Biochemist: The target is cell division protein ZapA from Alphaproteobacteria.

Target sequence: MPEINIDIGGRTFQVACQTGEEHFLQTAARLLDNEASVLAEQIGRMPETRMLLMAGLMLADKTAGLEEDLRAAEDRLDKLNGELERLKSAPPEKVEVPVVPSSVTDTLAELAARSEALAETLEAKRA

Starting binder: ESKEEALARAEAIKKAFEEEGGDLYEVFMVPYELSGGSERILLVVFDKSDDDTFYAFFFDLNQ

Structural biologist: Every structure and binding outcome here is computed, not measured.

Biochemist: Binder Leu34, on the first strand, rests against target Asp61 and Lys62. Which is predicted to bind more tightly, the Leu34Arg mutant or the starting binder?

Structural biologist: The mutant, which becomes the parent sequence. Arg34 forms salt bridges with target Asp61 and Glu68, hydrogen-bonds to the Asp61 backbone and touches Gly65. A long, positive side chain probably suits this acidic stretch of helix.

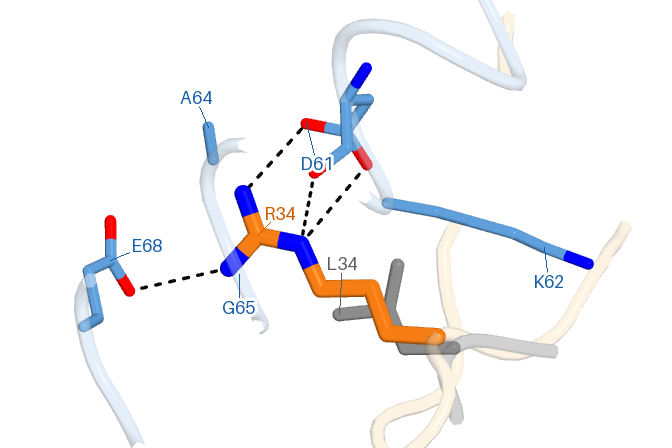
Leu34Arg, with the old side chain gray, the new one orange, and target residues including Asp61, Lys62 and Glu68 blue. The close-ups each come from a single predicted structure, whose polar contacts are dashed; only those that persist from model to model count as bonds in the text.

Biochemist: Binder Phe46, on the second strand, contacts target Arg50, Leu53 and Met54. Could Phe46Ala boost affinity?

Structural biologist: No, predicted binding falls sharply, and no reliable bound arrangement emerges. Alanine is presumably too small to cover that surface.

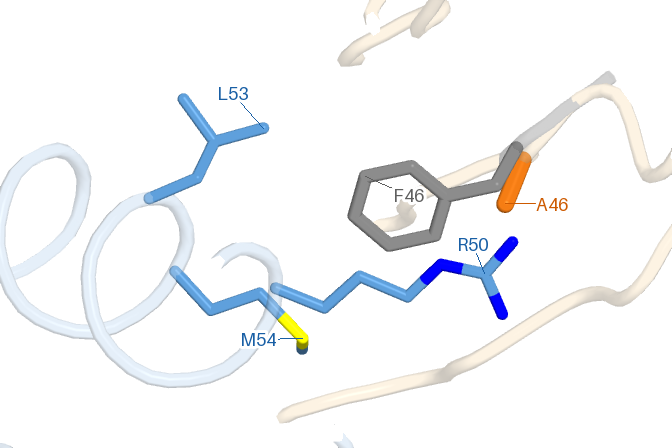
Phe46Ala overlaid on the parent's pose, with target Arg50, Leu53 and Met54.

Biochemist: What is your verdict on Arg40Leu, which replaces a second-strand arginine salt-bridged to target Asp61?

Structural biologist: Strongly unfavourable; computed binding drops a long way. The mutant cannot be placed with confidence, plausibly because leucine offers the aspartate no complementary charge.

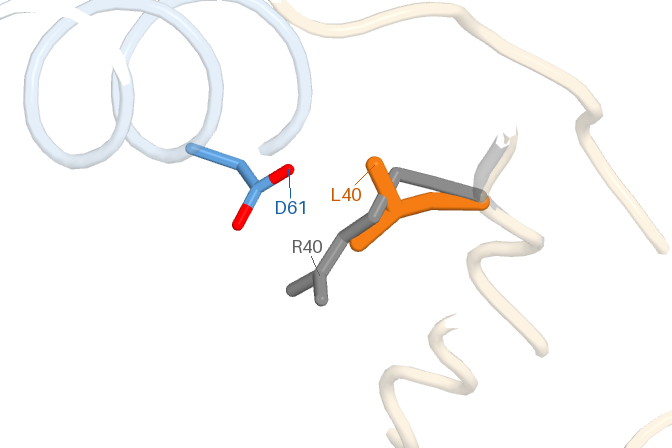
Arg40Leu overlaid on the parent's pose, with target Asp61.

Biochemist: On the binder's third strand, Phe58 lies against target Leu57 and Asp61. Which should bind better, Phe58Val or the parent sequence?

Structural biologist: The parent sequence, by prediction. Valine only grazes target Asp61, so the ring's reach seems useful.

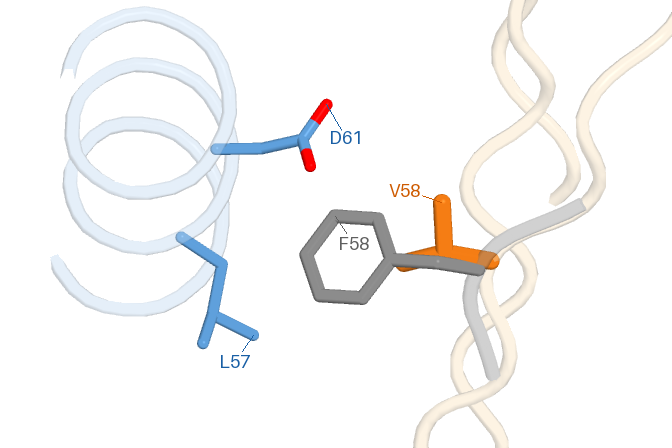
Phe58Val beside target Leu57 and Asp61.

Biochemist: Binder Glu26, on the first strand, forms a salt bridge with target Arg50. Could Glu26Arg strengthen binding?

Structural biologist: No, it is expected to weaken it. Arg26 merely brushes target Ile43, and neighbouring contacts shift, with binder Phe28 losing target Met46 and Met54. Replacing an attractive pair with like charges probably unsettles the region.

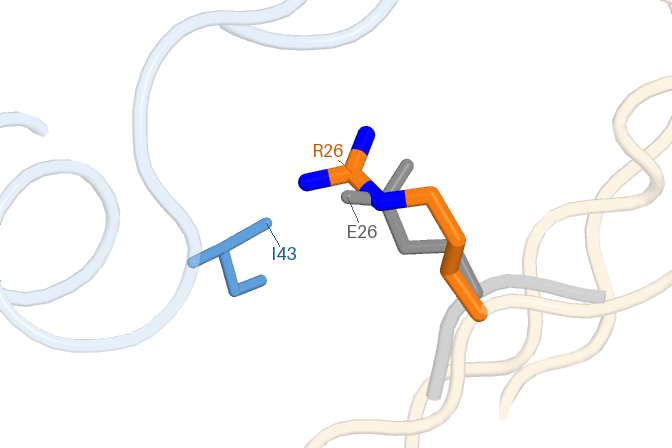
Glu26Arg near target Ile43, with the old binder overlaid on the new pose.

Biochemist: Binder Leu42, on the second strand, nestles against target Met54, Leu57 and Met58. How do you judge Leu42Arg?

Structural biologist: Very unfavourable; modelled binding plunges, leaving no trustworthy complex to inspect. The likely cost is forcing a charge into a hydrophobic patch.

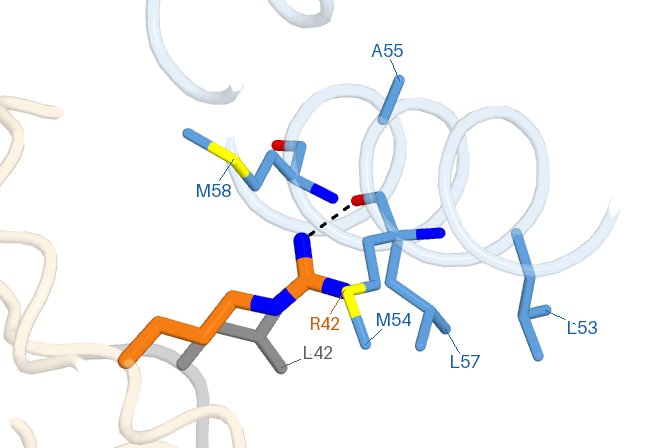
Leu42Arg with target residues including Met54, Leu57 and Met58.

Biochemist: Leu42Ile puts an isomer against those same three residues. Does it or the parent sequence bind more tightly?

Structural biologist: The parent sequence is predicted to. Ile42 keeps target Leu57 and Met58 but misses Met54, and binder Pro31 stops packing against target Gln42. Branching nearer the backbone may fit less well, despite similar hydrophobicity.

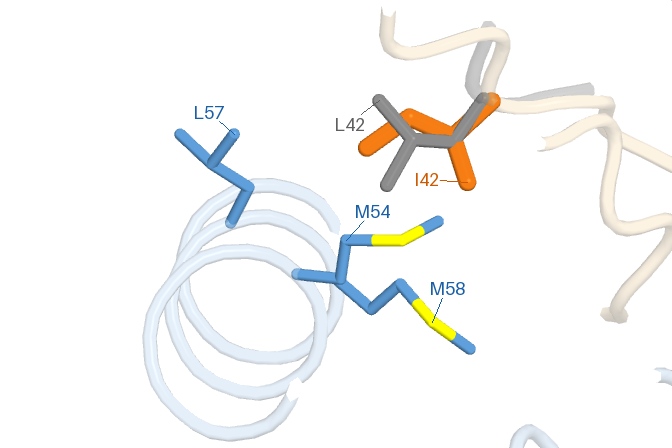
Leu42Ile facing target Met54, Leu57 and Met58.

Biochemist: On the first strand, binder Phe28 touches target Ile43, Met46 and Met54. Could Phe28Tyr raise affinity?

Structural biologist: Yes, predicted binding improves, and the mutation joins the parent sequence. Tyr28 keeps those partners and adds packing and a hydrogen bond with target Arg50. That seems to outweigh two lost contacts, binder Val30 with target Ile43 and binder Leu42 with target Met58.

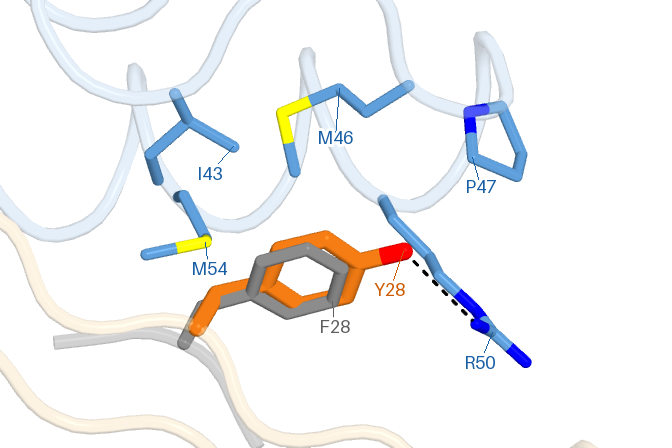
Phe28Tyr among target Ile43, Met46, Pro47, Arg50 and Met54.

Biochemist: Binder Leu42 now contacts target Met54 and Leu57. What verdict does Leu42Lys get?

Structural biologist: Unfavourable; computed binding is far weaker, with no dependable placement. As with arginine, these greasy neighbours probably cannot compensate a charge for leaving water.

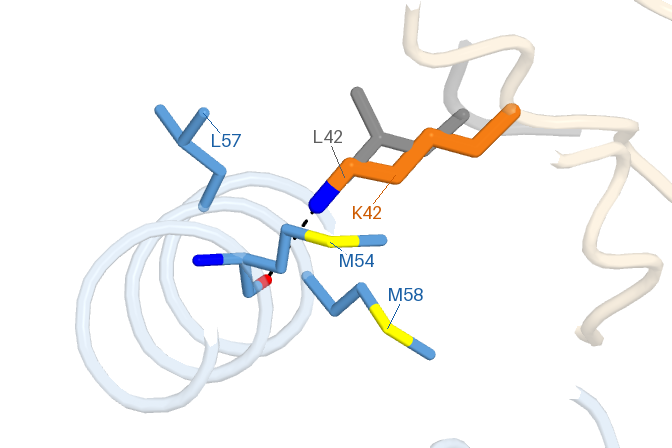
Leu42Lys with target Met54, Leu57 and Met58.

Biochemist: Gln63, in the binder's terminal loop, has no steady target contact. Which holds on better, Gln63Asn or the parent sequence?

Structural biologist: Neither; their predictions look equivalent, so glutamine stays. Asn63 also finds no lasting partner, which may be why shortening the side chain matters little.

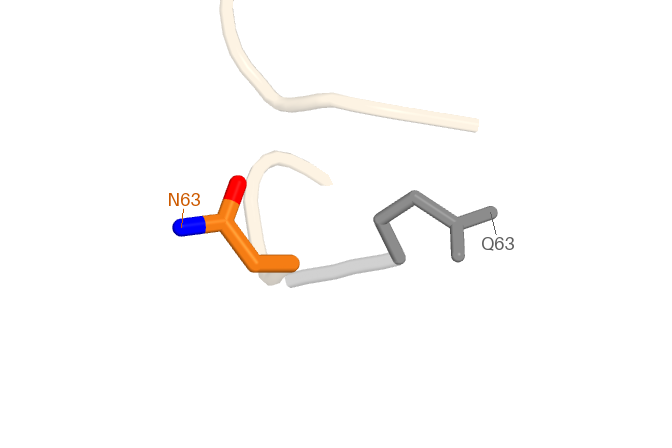
Gln63Asn, with no target residue close enough to draw.

Biochemist: Binder Phe46 currently leans on target Arg50 and Leu53. Could Phe46Asp improve binding?

Structural biologist: No, a large loss is predicted, and the bound geometry is uncertain. Aspartate might in principle pair with the arginine, but this site apparently needs nonpolar surface more.

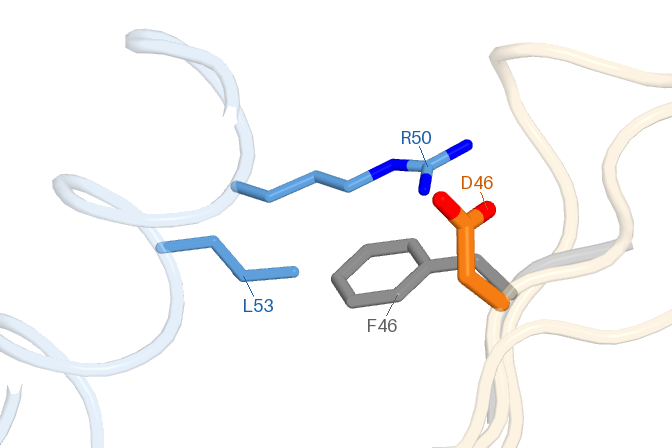
Phe46Asp overlaid on the parent's pose, with target Arg50 and Leu53.

Biochemist: Binder Val44, on the second strand, touches target Met54. How would you rate Val44Leu?

Structural biologist: Unfavourable; modelled binding goes down. Leu44 reaches target Leu53 as well as Met54, but binder Tyr28 loses its hydrogen bond to target Arg50. The extra bulk may disturb the surrounding fit.

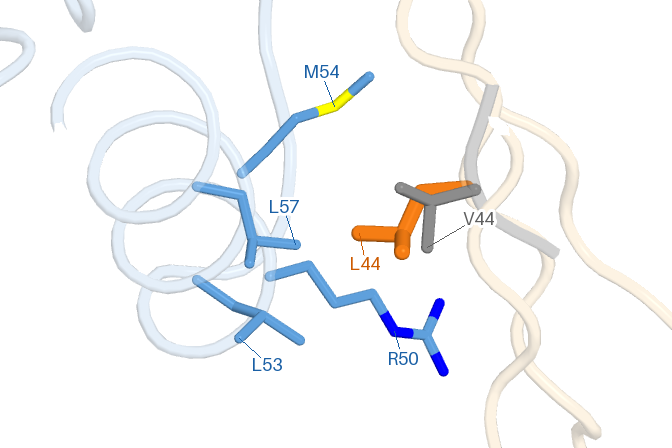
Val44Leu near target Arg50, Leu53, Met54 and Leu57.

Biochemist: Phe46Pro replaces the binder ring lying against target Arg50 and Leu53. Is the mutant or the parent sequence tighter?

Structural biologist: The parent sequence, as modelled. Pro46 retains only target Arg50, and binder Tyr28 again loses its hydrogen bond. Reduced coverage is a plausible cause, though the contacts don't explain why proline costs less than alanine.

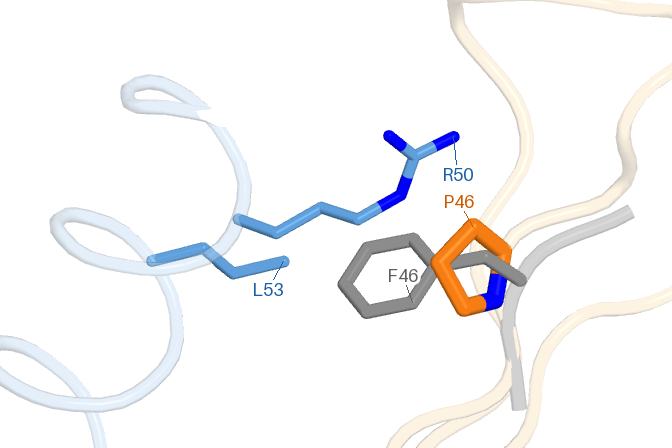
Phe46Pro beside target Arg50 and Leu53.

Biochemist: Binder Pro31, in the first strand, sits against target Gln42. Could Pro31Arg increase affinity?

Structural biologist: Yes, binding is predicted to rise, and this becomes the parent sequence. Arg31 makes a backbone hydrogen bond with target Gln42, while binder Ser35 gains packing with target Gly65 and a hydrogen bond to Asp69. Arg31 forms no salt bridge, so the benefit may come from releasing proline's constraint on the strand.

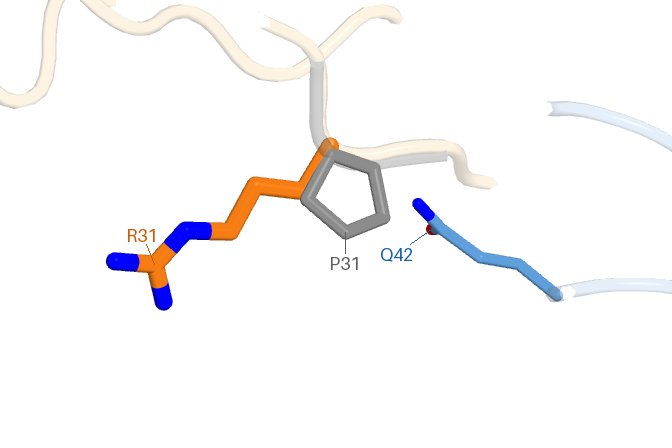
Pro31Arg next to target Gln42.

Biochemist: Leu7, in the binder's first helix, makes no persistent target contact. Your verdict on Leu7Ile?

Structural biologist: Neutral; computed binding is flat, and leucine stays. Isoleucine doesn't engage the target either, consistent with a conservative swap outside the interface.

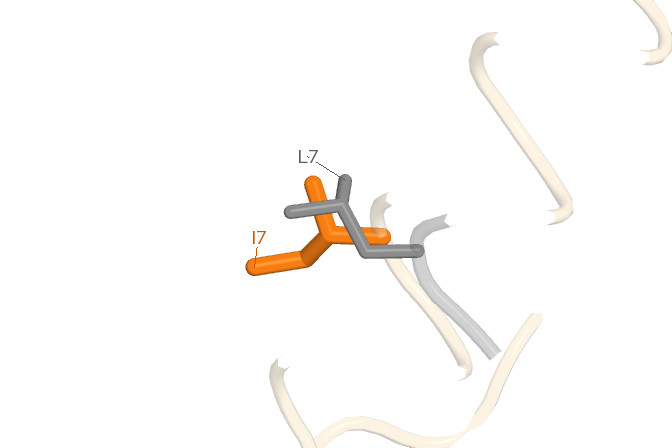
Leu7Ile, with no target residue near enough to show.

Biochemist: Compare Phe46Met with the parent sequence, whose ring covers target Arg50 and Leu53. Which binds more strongly?

Structural biologist: The prediction favours the parent sequence. The new methionine touches target Arg50 alone, and binder Tyr28's hydrogen bond disappears, along with some packing by binder Arg34 and Ser35. A flexible hydrophobic chain seems an incomplete substitute for a broad, rigid ring.

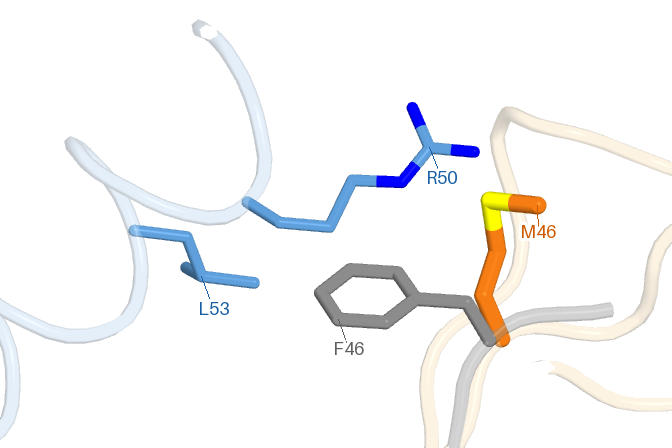
Phe46Met with target Arg50 and Leu53.

Biochemist: Binder Arg34 salt-bridges target Asp61 and Glu68, also packing against Asp61 and hydrogen-bonding to its backbone. Could Arg34Tyr enhance binding?

Structural biologist: No, expected binding declines. Tyr34 rests on target Asp61 and Gly65 without the salt bridges or hydrogen bond, suggesting that these polar interactions matter more here than bulk.

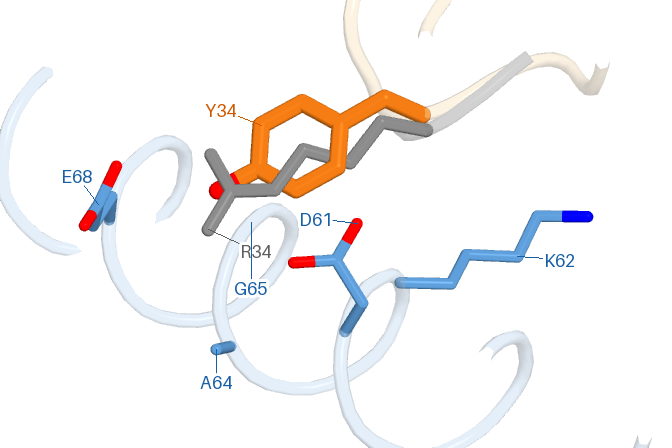
Arg34Tyr with target residues including Asp61, Gly65 and Glu68.

Biochemist: How do you judge Val44Ala, which trims a binder side chain touching target Met54?

Structural biologist: Neutral; predicted binding stays about level, so valine remains. Ala44 still touches target Met54, and binder Phe46 gains that contact, while binder Leu42 loses target Leu57. This position apparently tolerates shrinking better than growing.

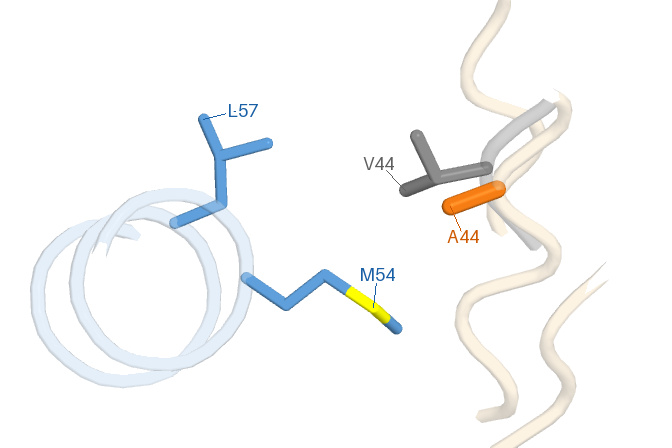
Val44Ala near target Met54 and Leu57.

Biochemist: Which design comes out best overall?

Structural biologist: The one carrying Leu34Arg, Phe28Tyr and Pro31Arg. It is predicted to bind far better than the starting binder, with a confidently modelled interface.

Final sequence: ESKEEALARAEAIKKAFEEEGGDLYEVYMVRYERSGGSERILLVVFDKSDDDTFYAFFFDLNQ

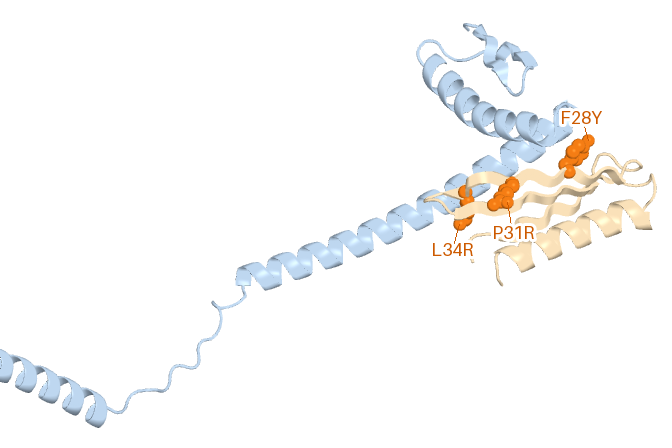
The whole final complex, with the target pale blue, the binder pale orange and the side chains changed by Phe28Tyr, Pro31Arg and Leu34Arg as orange spheres.

Biochemist: So what does this target want from a binder?

Structural biologist: The predictions favour strands presenting a hydrophobic centre flanked by complementary charges. In the centre, binder Val30 meets target Leu39 and Met58, binder Leu42 meets target Met54 and Leu57, and binder Phe46 and Phe54 cover target Leu53. Among the residues tried, leucine suits binder position 42, phenylalanine suits 46 and 58, and small valine or alanine suits 44.

On one flank, target Arg50 is best served by acidic Glu26 and hydrogen-bonding Tyr28 from the binder. On the other, target Asp61 takes the binder's positive Arg34 and Arg40 plus a hydrogen bond from its Tyr32, with Arg34 also reaching target Glu68. Arginine is favoured over proline at binder position 31, possibly for backbone reasons.

The largest predicted losses mark what to avoid in the binder: positive charge at 42, alanine or aspartate at 46, and trading the Arg40 salt bridge for leucine. Reversing the charge at 26, enlarging 44 or shrinking 58 carries a smaller but clear predicted cost.